The target is a bacterial YgiT-type zinc finger domain-containing protein.

Target sequence: MNPDFCEYCNAPLNGSEKLVTVYRRRKGQHFIFEHVPARVCPRCGERYFSAKVVREMDRLMRKRKTRASIVPVPVIALKPAV

Starting nanobody, numbered sequentially along the chain like the target: QVQLVESGGGLVQAGDSLRLACAASGITEGITTMGWFRQAPGKEREYIARIKTSSGITYYADSVKGRYTISRDNAKNTAYLQMNSLKPEDTANYYCAAIQRDLYSGPRNRTVYWGQGTQVTVSS

The two are predicted to dock like this:
Amino acid sequence: MNPDFCEYCNAPLNGSEKLVTVYRRRKGQHFIFEHVPARVCPRCGERYFSAKVVREMDRLMRKRKTRASIVPVPVIALKPAV
Amino acid sequence: QVQLVESGGGLVQAGDSLRLACAASGITEGITTMGWFRQAPGKEREYIARIKTSSGITYYADSVKGRYTISRDNAKNTAYLQMNSLKPEDTANYYCAAIQRDLYSGPRNRTVYWGQGTQVTVSS
Repeated sequence: MNPDFCEYCNAPLNGSEKLVTVYRRRKGQHFIFEHVPARVCPRCGERYFSAKVVREMDRLMRKRKTRASIVPVPVIALKPAV
Repeated sequence: QVQLVESGGGLVQAGDSLRLACAASGITEGITTMGWFRQAPGKEREYIARIKTSSGITYYADSVKGRYTISRDNAKNTAYLQMNSLKPEDTANYYCAAIQRDLYSGPRNRTVYWGQGTQVTVSS
């Protein structure tokens, strides 16, 4: 495996793999993915996902599966500054 | 999905030049960085060069500095690697990588894509 570098601070990403929580939105629907594998820059927190992982999240959002846990989440509109 | 297709590899002689191209398609949210890596048989993949798309700033590994130039055509979403003064030790499979923003998952999230590679063989 070749080392990757953080595009912001140039820190190496070898050994920086973690499981993270990812929020995604599709066609007005909100999704929270837990335990998503990513490389996380230890200096600046940038998160890097493989294309395979992103394709899987996209697939799961398209299918509207009932295997997800459903939790009520407040959606609060912050009015634009006038 | 972003797809990366490398081209321009081949068999050349020491001292020759070669230009690799990496064409990106399927871009939805903008490529922030494109880069090149190589892997010789029995060795780990080696970082070569990268270019940031917005600033145009380039970075090079010491092993190729002064001999290789990375550039990008933003209109074609294509990165180029100009390789001059090639040596037999440059023989490897050359891979393109690209980083796309993932704005739907948040401002700090990036997706990394890899091409399938193009072979460069430098004979003495």

All structures and binding effects described here are computed predictions, not measurements.

## Mutant 1: R50→S

The CDR2 edit R50→S is predicted to be advantageous, and the mutant becomes the running best. The arginine hydrogen-bonds to target N10, whereas serine has no stable partner. The contacts also shift elsewhere. Binder I99 now packs against target E7, and binder Y104 lies against target R24 while pairing its backbone with R25. Meanwhile, binder Y47 leaves target F5, binder S105 loses its hydrogen bond to R24, and binder N109 stops packing on target R47. Removing a long side chain may let the nanobody settle into a better position.

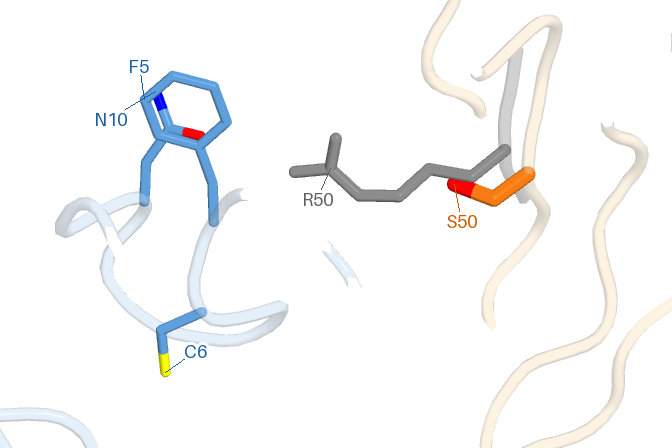
R50→S near target F5, C6 and N10, with the old side chain in gray, the new one in orange and target residues in blue. Throughout, dashed lines are the polar contacts of just the one model drawn; the description keeps to bonds found in a majority of the models.

## Mutant 2: Y104→G, R110→K

Together, Y104→G and R110→K in CDR3 are predicted to be tolerated, with no clear change, and the running best stays. The tyrosine lies across target R24, R25, R26 and M61, a surface that glycine only grazes. Lysine gives up arginine's hydrogen bond to target Y8 but keeps the packing on Y8 and Y48, the salt bridge to E46 and the backbone bonds to R47 and F49. The tyrosine therefore seems dispensable, unless the lysine offsets its loss.

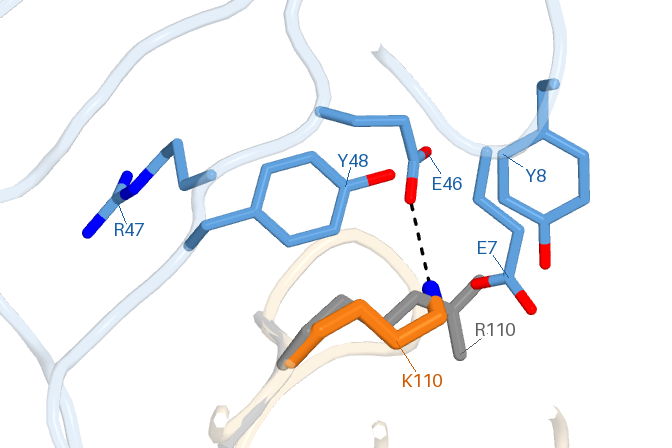
R110→K beside target E7, Y8, E46, R47 and Y48.

## Mutant 3: Y104→I, Y113→N

The prediction for Y104→I with Y113→N is damaging, so neither edit is kept. Isoleucine retains packing on target R24 alone and loses the backbone bond to R25. Asparagine hardly reaches target A51, where the tyrosine at 113 rests. New contacts from binder T33, S105 and R108 to target M1, R24 and E46, respectively, do not compensate. Since glycine is accepted at 104, lost bulk there is an unlikely explanation on its own. Isoleucine's branched shape or the polar replacement at 113 could be responsible.

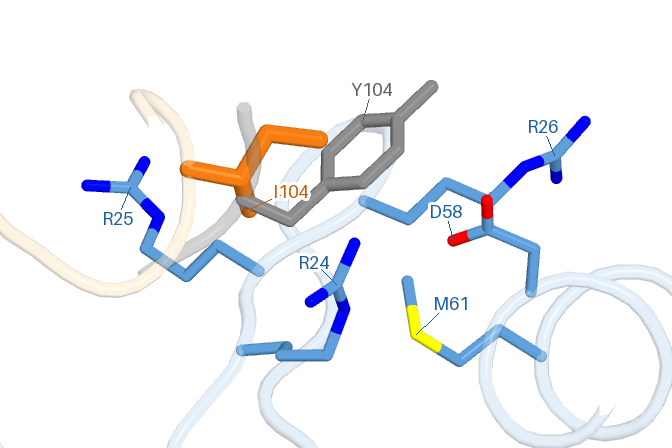
Y104→I with target R24, R25, R26, D58 and M61.

## Mutant 4: S105→K, V112→T

Combining S105→K and V112→T is predicted to be severely damaging, and the mutant is dropped. It has no reliable bound structure, so only the old contacts offer clues. Binder S105 sits at the fringe of target V22, Y23 and R24, where a lysine could meet charge repulsion. Binder V112 packs on target Y48 and bonds through its backbone to F49 and A51, and threonine would put a hydroxyl into that nonpolar contact. Either edit could be the cause.

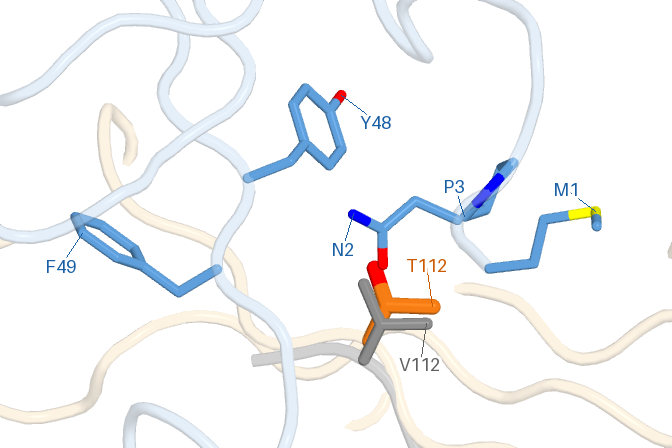
V112→T near target M1, N2, P3, Y48 and F49.

## Mutant 5: T111→I

On its own, T111→I in CDR3 is predicted to be advantageous and is carried forward. Both residues pack against A51 and V54 on the target helix. Isoleucine keeps threonine's branching but replaces the hydroxyl with a larger hydrocarbon group, which plausibly suits these nonpolar partners better. Binder Y104 also gains a hydrogen bond to target R26.

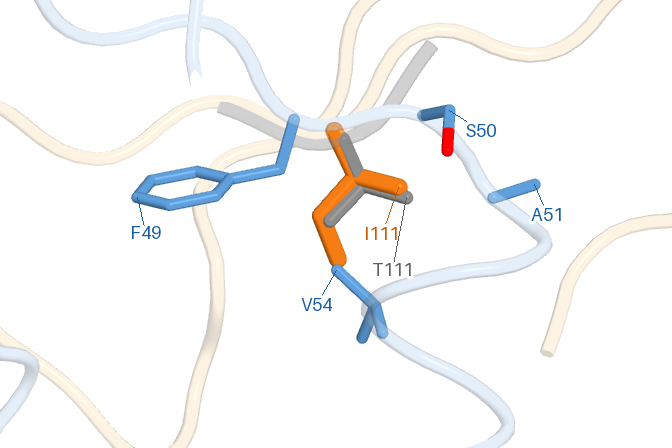
T111→I beside target F49, S50, A51 and V54.

## Mutant 6: R108→H

R108→H is predicted to be tolerated, leaving the running best unchanged. Arginine hydrogen-bonds to the backbone of target C44, while histidine bonds to E46 instead. Both pack on E46 and keep the backbone pairing with target R47. This CDR3 position apparently can trade one polar partner for another while its main chain stays in place.

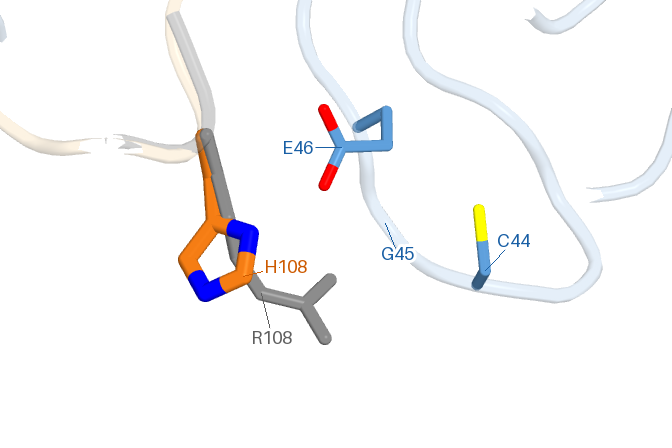
R108→H next to target C44, G45 and E46.

## Mutant 7: K52→R, N109→R, I111→D

The triple mutant K52→R, N109→R and I111→D is predicted to be highly damaging and is set aside. No dependable docking emerges. In the running best, CDR2 residue K52 forms a salt bridge with target E7, which arginine could in principle preserve. The other edits look harsher. Binder N109 hydrogen-bonds to target R47 and packs on F49, so arginine there would face a like charge. Aspartate at 111 would press a charge against nonpolar A51 and V54. Their separate effects remain unresolved.

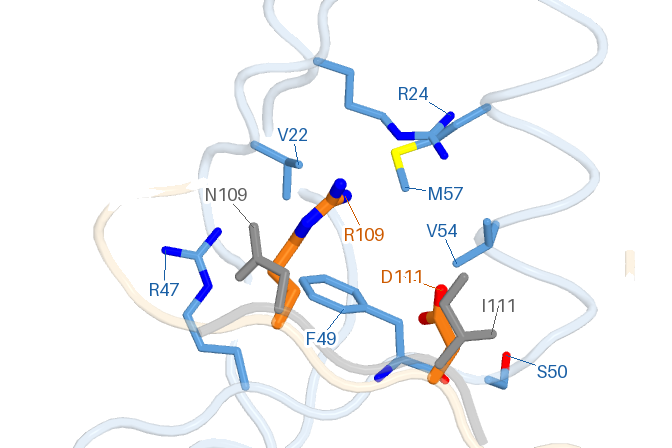
N109→R and I111→D, overlaid on the earlier design's pose, near target R24, R47, F49 and V54.

## Mutant 8: T33→S, I111→T

Pairing T33→S in CDR1 with the reversion I111→T is predicted to be damaging, and the running best holds. Serine preserves the hydrogen bond to target E7 and adds packing on M1. Threonine at 111 still meets target A51 and V54, but binder V112 loses its contact with target Y48. Because mutant 5 isolates the benefit of isoleucine, the reversion is the likelier cause, though serine may contribute.

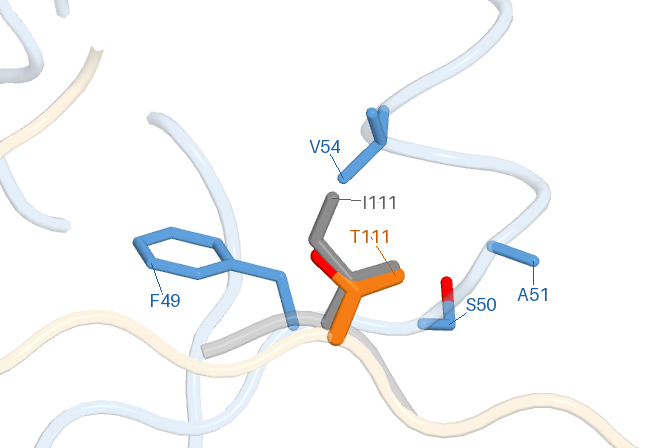
I111→T with target F49, S50, A51 and V54.

## Mutant 9: Y104→M, R110→L, Y113→L

Taken together, Y104→M, R110→L and Y113→L are predicted to be tolerated, without displacing the running best. Methionine keeps the packing on target R24 and the backbone bond to R25 but loses R26. Leucine at 110 forfeits the salt bridge to target E46 while retaining the packing on Y48 and the backbone bonds to R47 and F49. Leucine at 113 scarcely contacts target A51.

Binder T33 and S50 gain contacts with target M1, and binder F37 with P3, which may balance these losses. A positive charge at 110 appears optional.

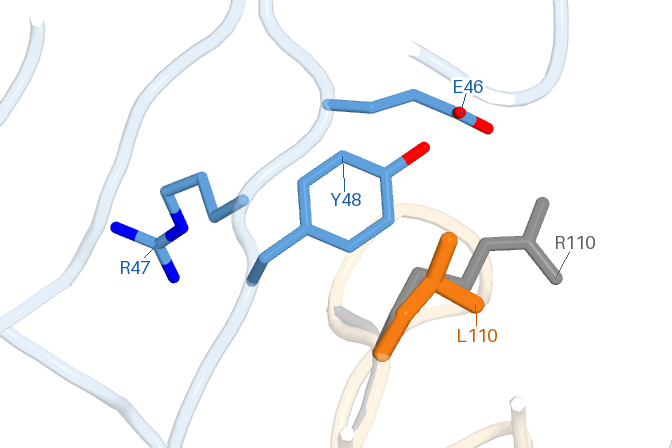
R110→L beside target E46, R47 and Y48.

## Mutant 10: T33→V, N109→V

With T33→V and N109→V, the predicted effect is strongly damaging, and both edits are discarded. The binder's placement becomes uncertain. Valine cannot supply the side-chain hydrogen bond that binder T33 makes to target E7, or the one that binder N109 makes to target R47. Losing these polar contacts is a reasonable explanation, although the mutant does not show which matters more.

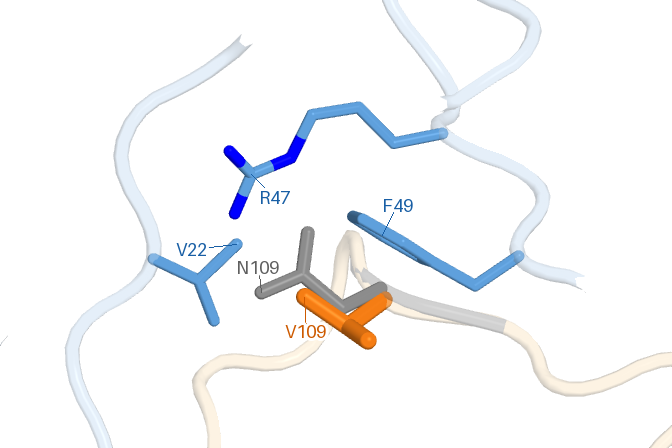
N109→V near target V22, R47 and F49.

## Mutant 11: N109→K, R110→H

N109→K plus R110→H is predicted to be very damaging and goes no further. No convincing complex is obtained. Lysine at 109 would put a positive charge beside target R47, where asparagine forms a hydrogen bond. Histidine at 110 would probably lose the salt bridge to target E46, but the leucine mutant manages without it. Suspicion thus falls more on 109, though a poor fit of the histidine ring remains possible.

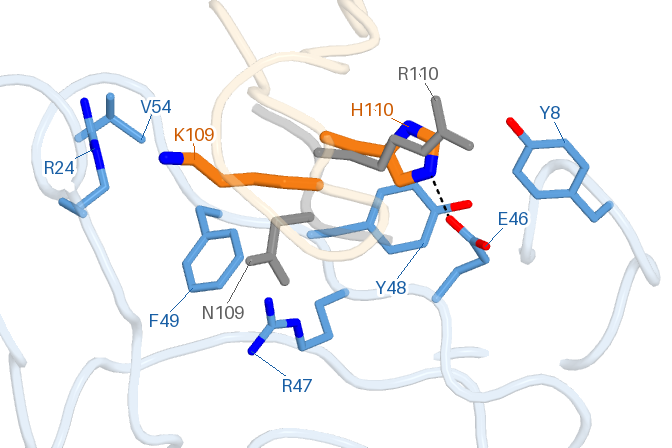
R110→H and N109→K among target Y8, E46, R47, Y48 and F49.

## Mutant 12: Y104→Q, V112→A

The edits Y104→Q and V112→A are jointly predicted to be damaging, so the running best is retained. Glutamine hydrogen-bonds to target R24 and keeps the backbone bond to R25, but loses the tyrosine's packing and its bond to R26. Alanine preserves the backbone bonds to target F49 and A51, yet of valine's packing partners N2, P3 and Y48 it reaches only P3. Given that glycine and methionine are accepted at 104, an underfilled space at 112 is the more plausible cost.

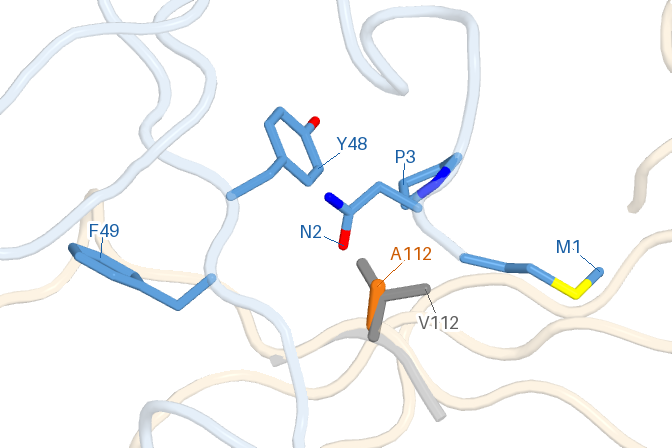
V112→A with target M1, N2, P3, Y48 and F49.

## Mutant 13: R108→K, N109→D

Making R108→K and N109→D together is predicted to be advantageous, giving a new running best. Lysine keeps arginine's contacts with target C44, E46 and R47 and adds packing on G45. Aspartate, about the size of asparagine, turns the hydrogen bond to target R47 into a salt bridge and packs on both R47 and F49. Binder S105 gains a bond to the backbone of target Y23, while binder Y104 loses its bond to R26. Charge pairing with R47 is an attractive explanation, but neither edit is tested alone.

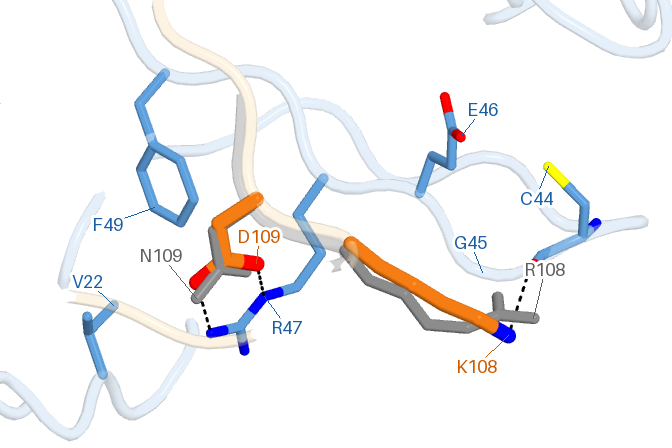
R108→K and N109→D along target C44, G45, E46, R47 and F49.

## Mutant 14: I99→P, Y104→P, S105→K

As a set, I99→P, Y104→P and S105→K are predicted to be severely damaging, and none is adopted. The mutant cannot be placed on the target with confidence. In the running best, I99 packs on target E7 and Y48, Y104 pairs with the backbone of R25, and S105 bonds to the backbone of Y23. Proline restricts the main chain and lacks an amide hydrogen, so it could distort CDR3 at either site. S105→K also appears in the similarly affected mutant 4, making it another suspect.

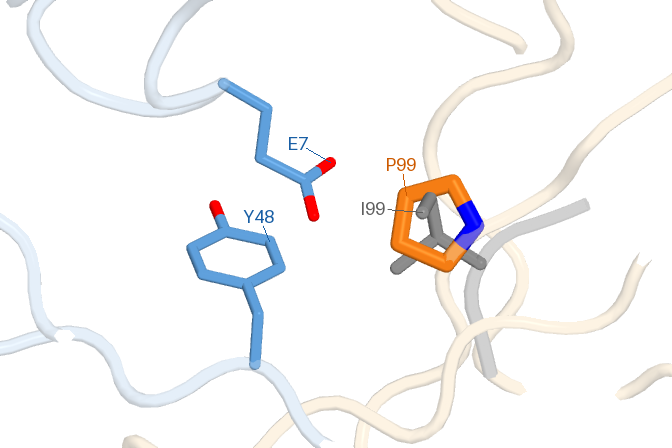
I99→P near target E7 and Y48.

## Mutant 15: D109→Y

The single edit D109→Y is predicted to be highly damaging, and aspartate stays. The mutant has no trustworthy binding pose. Tyrosine removes the charge that pairs with target R47 and introduces a large ring where a short side chain fits against R47 and F49. Neutral asparagine supports a modelled complex here, so crowding probably matters beyond the loss of charge.

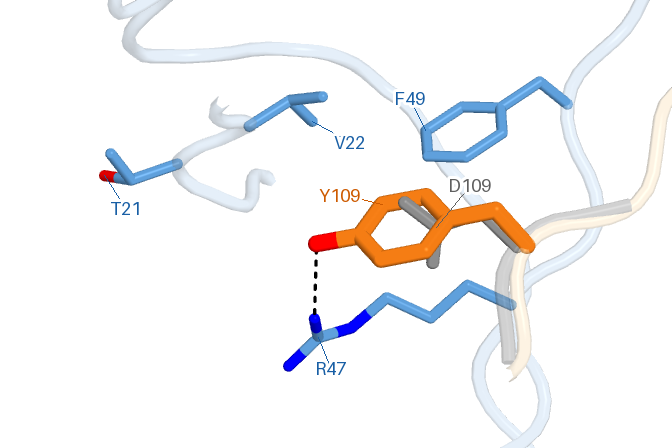
D109→Y beside target T21, V22, R47 and F49.

## Mutant 16: T53→I, R110→K, V112→W

The combination of T53→I, R110→K and V112→W is predicted to be advantageous and becomes the running best. CDR2 position 53 makes no lasting target contact before or after, and lysine at 110 reproduces arginine's contacts. Tryptophan keeps the backbone bonds to target F49 and A51 and extends valine's packing on P3 and Y48 to M1 and N2.

Binder Q1 gains a hydrogen bond to target D58, and framework residues F37 and Y47 pack on target P3 and M1, respectively, while binder T33 lets go of E7. Better filling around the target's N-terminus may explain the gain, although tryptophan's share is not isolated.

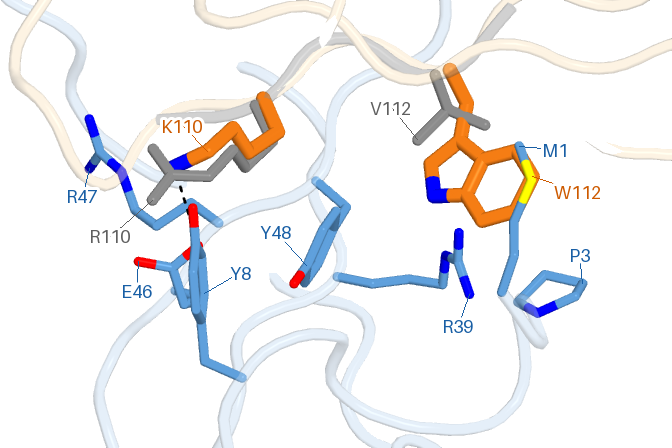
V112→W and R110→K among target M1, P3, E46, R47 and Y48.

## What the predictions favor

The best design overall is mutant 16, which carries R50→S, T53→I, R108→K, N109→D, R110→K, T111→I and V112→W. It is predicted to bind far better than the starting nanobody, with a confidently modelled interface.

Final sequence: QVQLVESGGGLVQAGDSLRLACAASGITEGITTMGWFRQAPGKEREYIASIKISSGITYYADSVKGRYTISRDNAKNTAYLQMNSLKPEDTANYYCAAIQRDLYSGPKDKIWYWGQGTQVTVSS

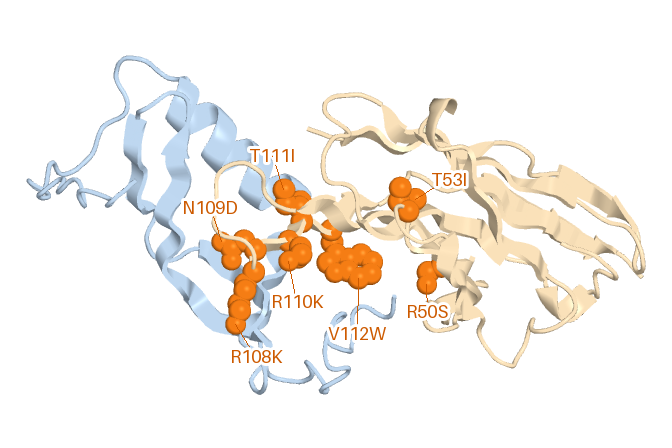
The whole final complex, with the target in pale blue, the binder in pale orange and side chains that differ from the start as orange spheres.

The predictions favor a CDR3 whose residues 108 to 112 run along the target strand, with backbone hydrogen bonds to R47, F49 and A51. On that frame, binder 109 appears to need a short polar side chain, preferably aspartate facing target R47. Position 111 favors a nonpolar residue such as isoleucine against A51 and V54. Position 112 seems to reward hydrophobic bulk between Y48 and the target's N-terminus. In CDR2, serine is preferred to arginine at 50.

Binder 104, 108 and 110 accept several side chains, though not every combination. The best design also retains salt bridges from binder K52 to target E7 and from binder D102 to target R24, whose individual importance is untested.

The clearest thing to avoid is a bulky ring at 109. Mutants with several edits also argue, less directly, against a positive charge or valine at 109, a charge at 111, alanine or threonine at 112, lysine at 105 and proline at 99 or 104.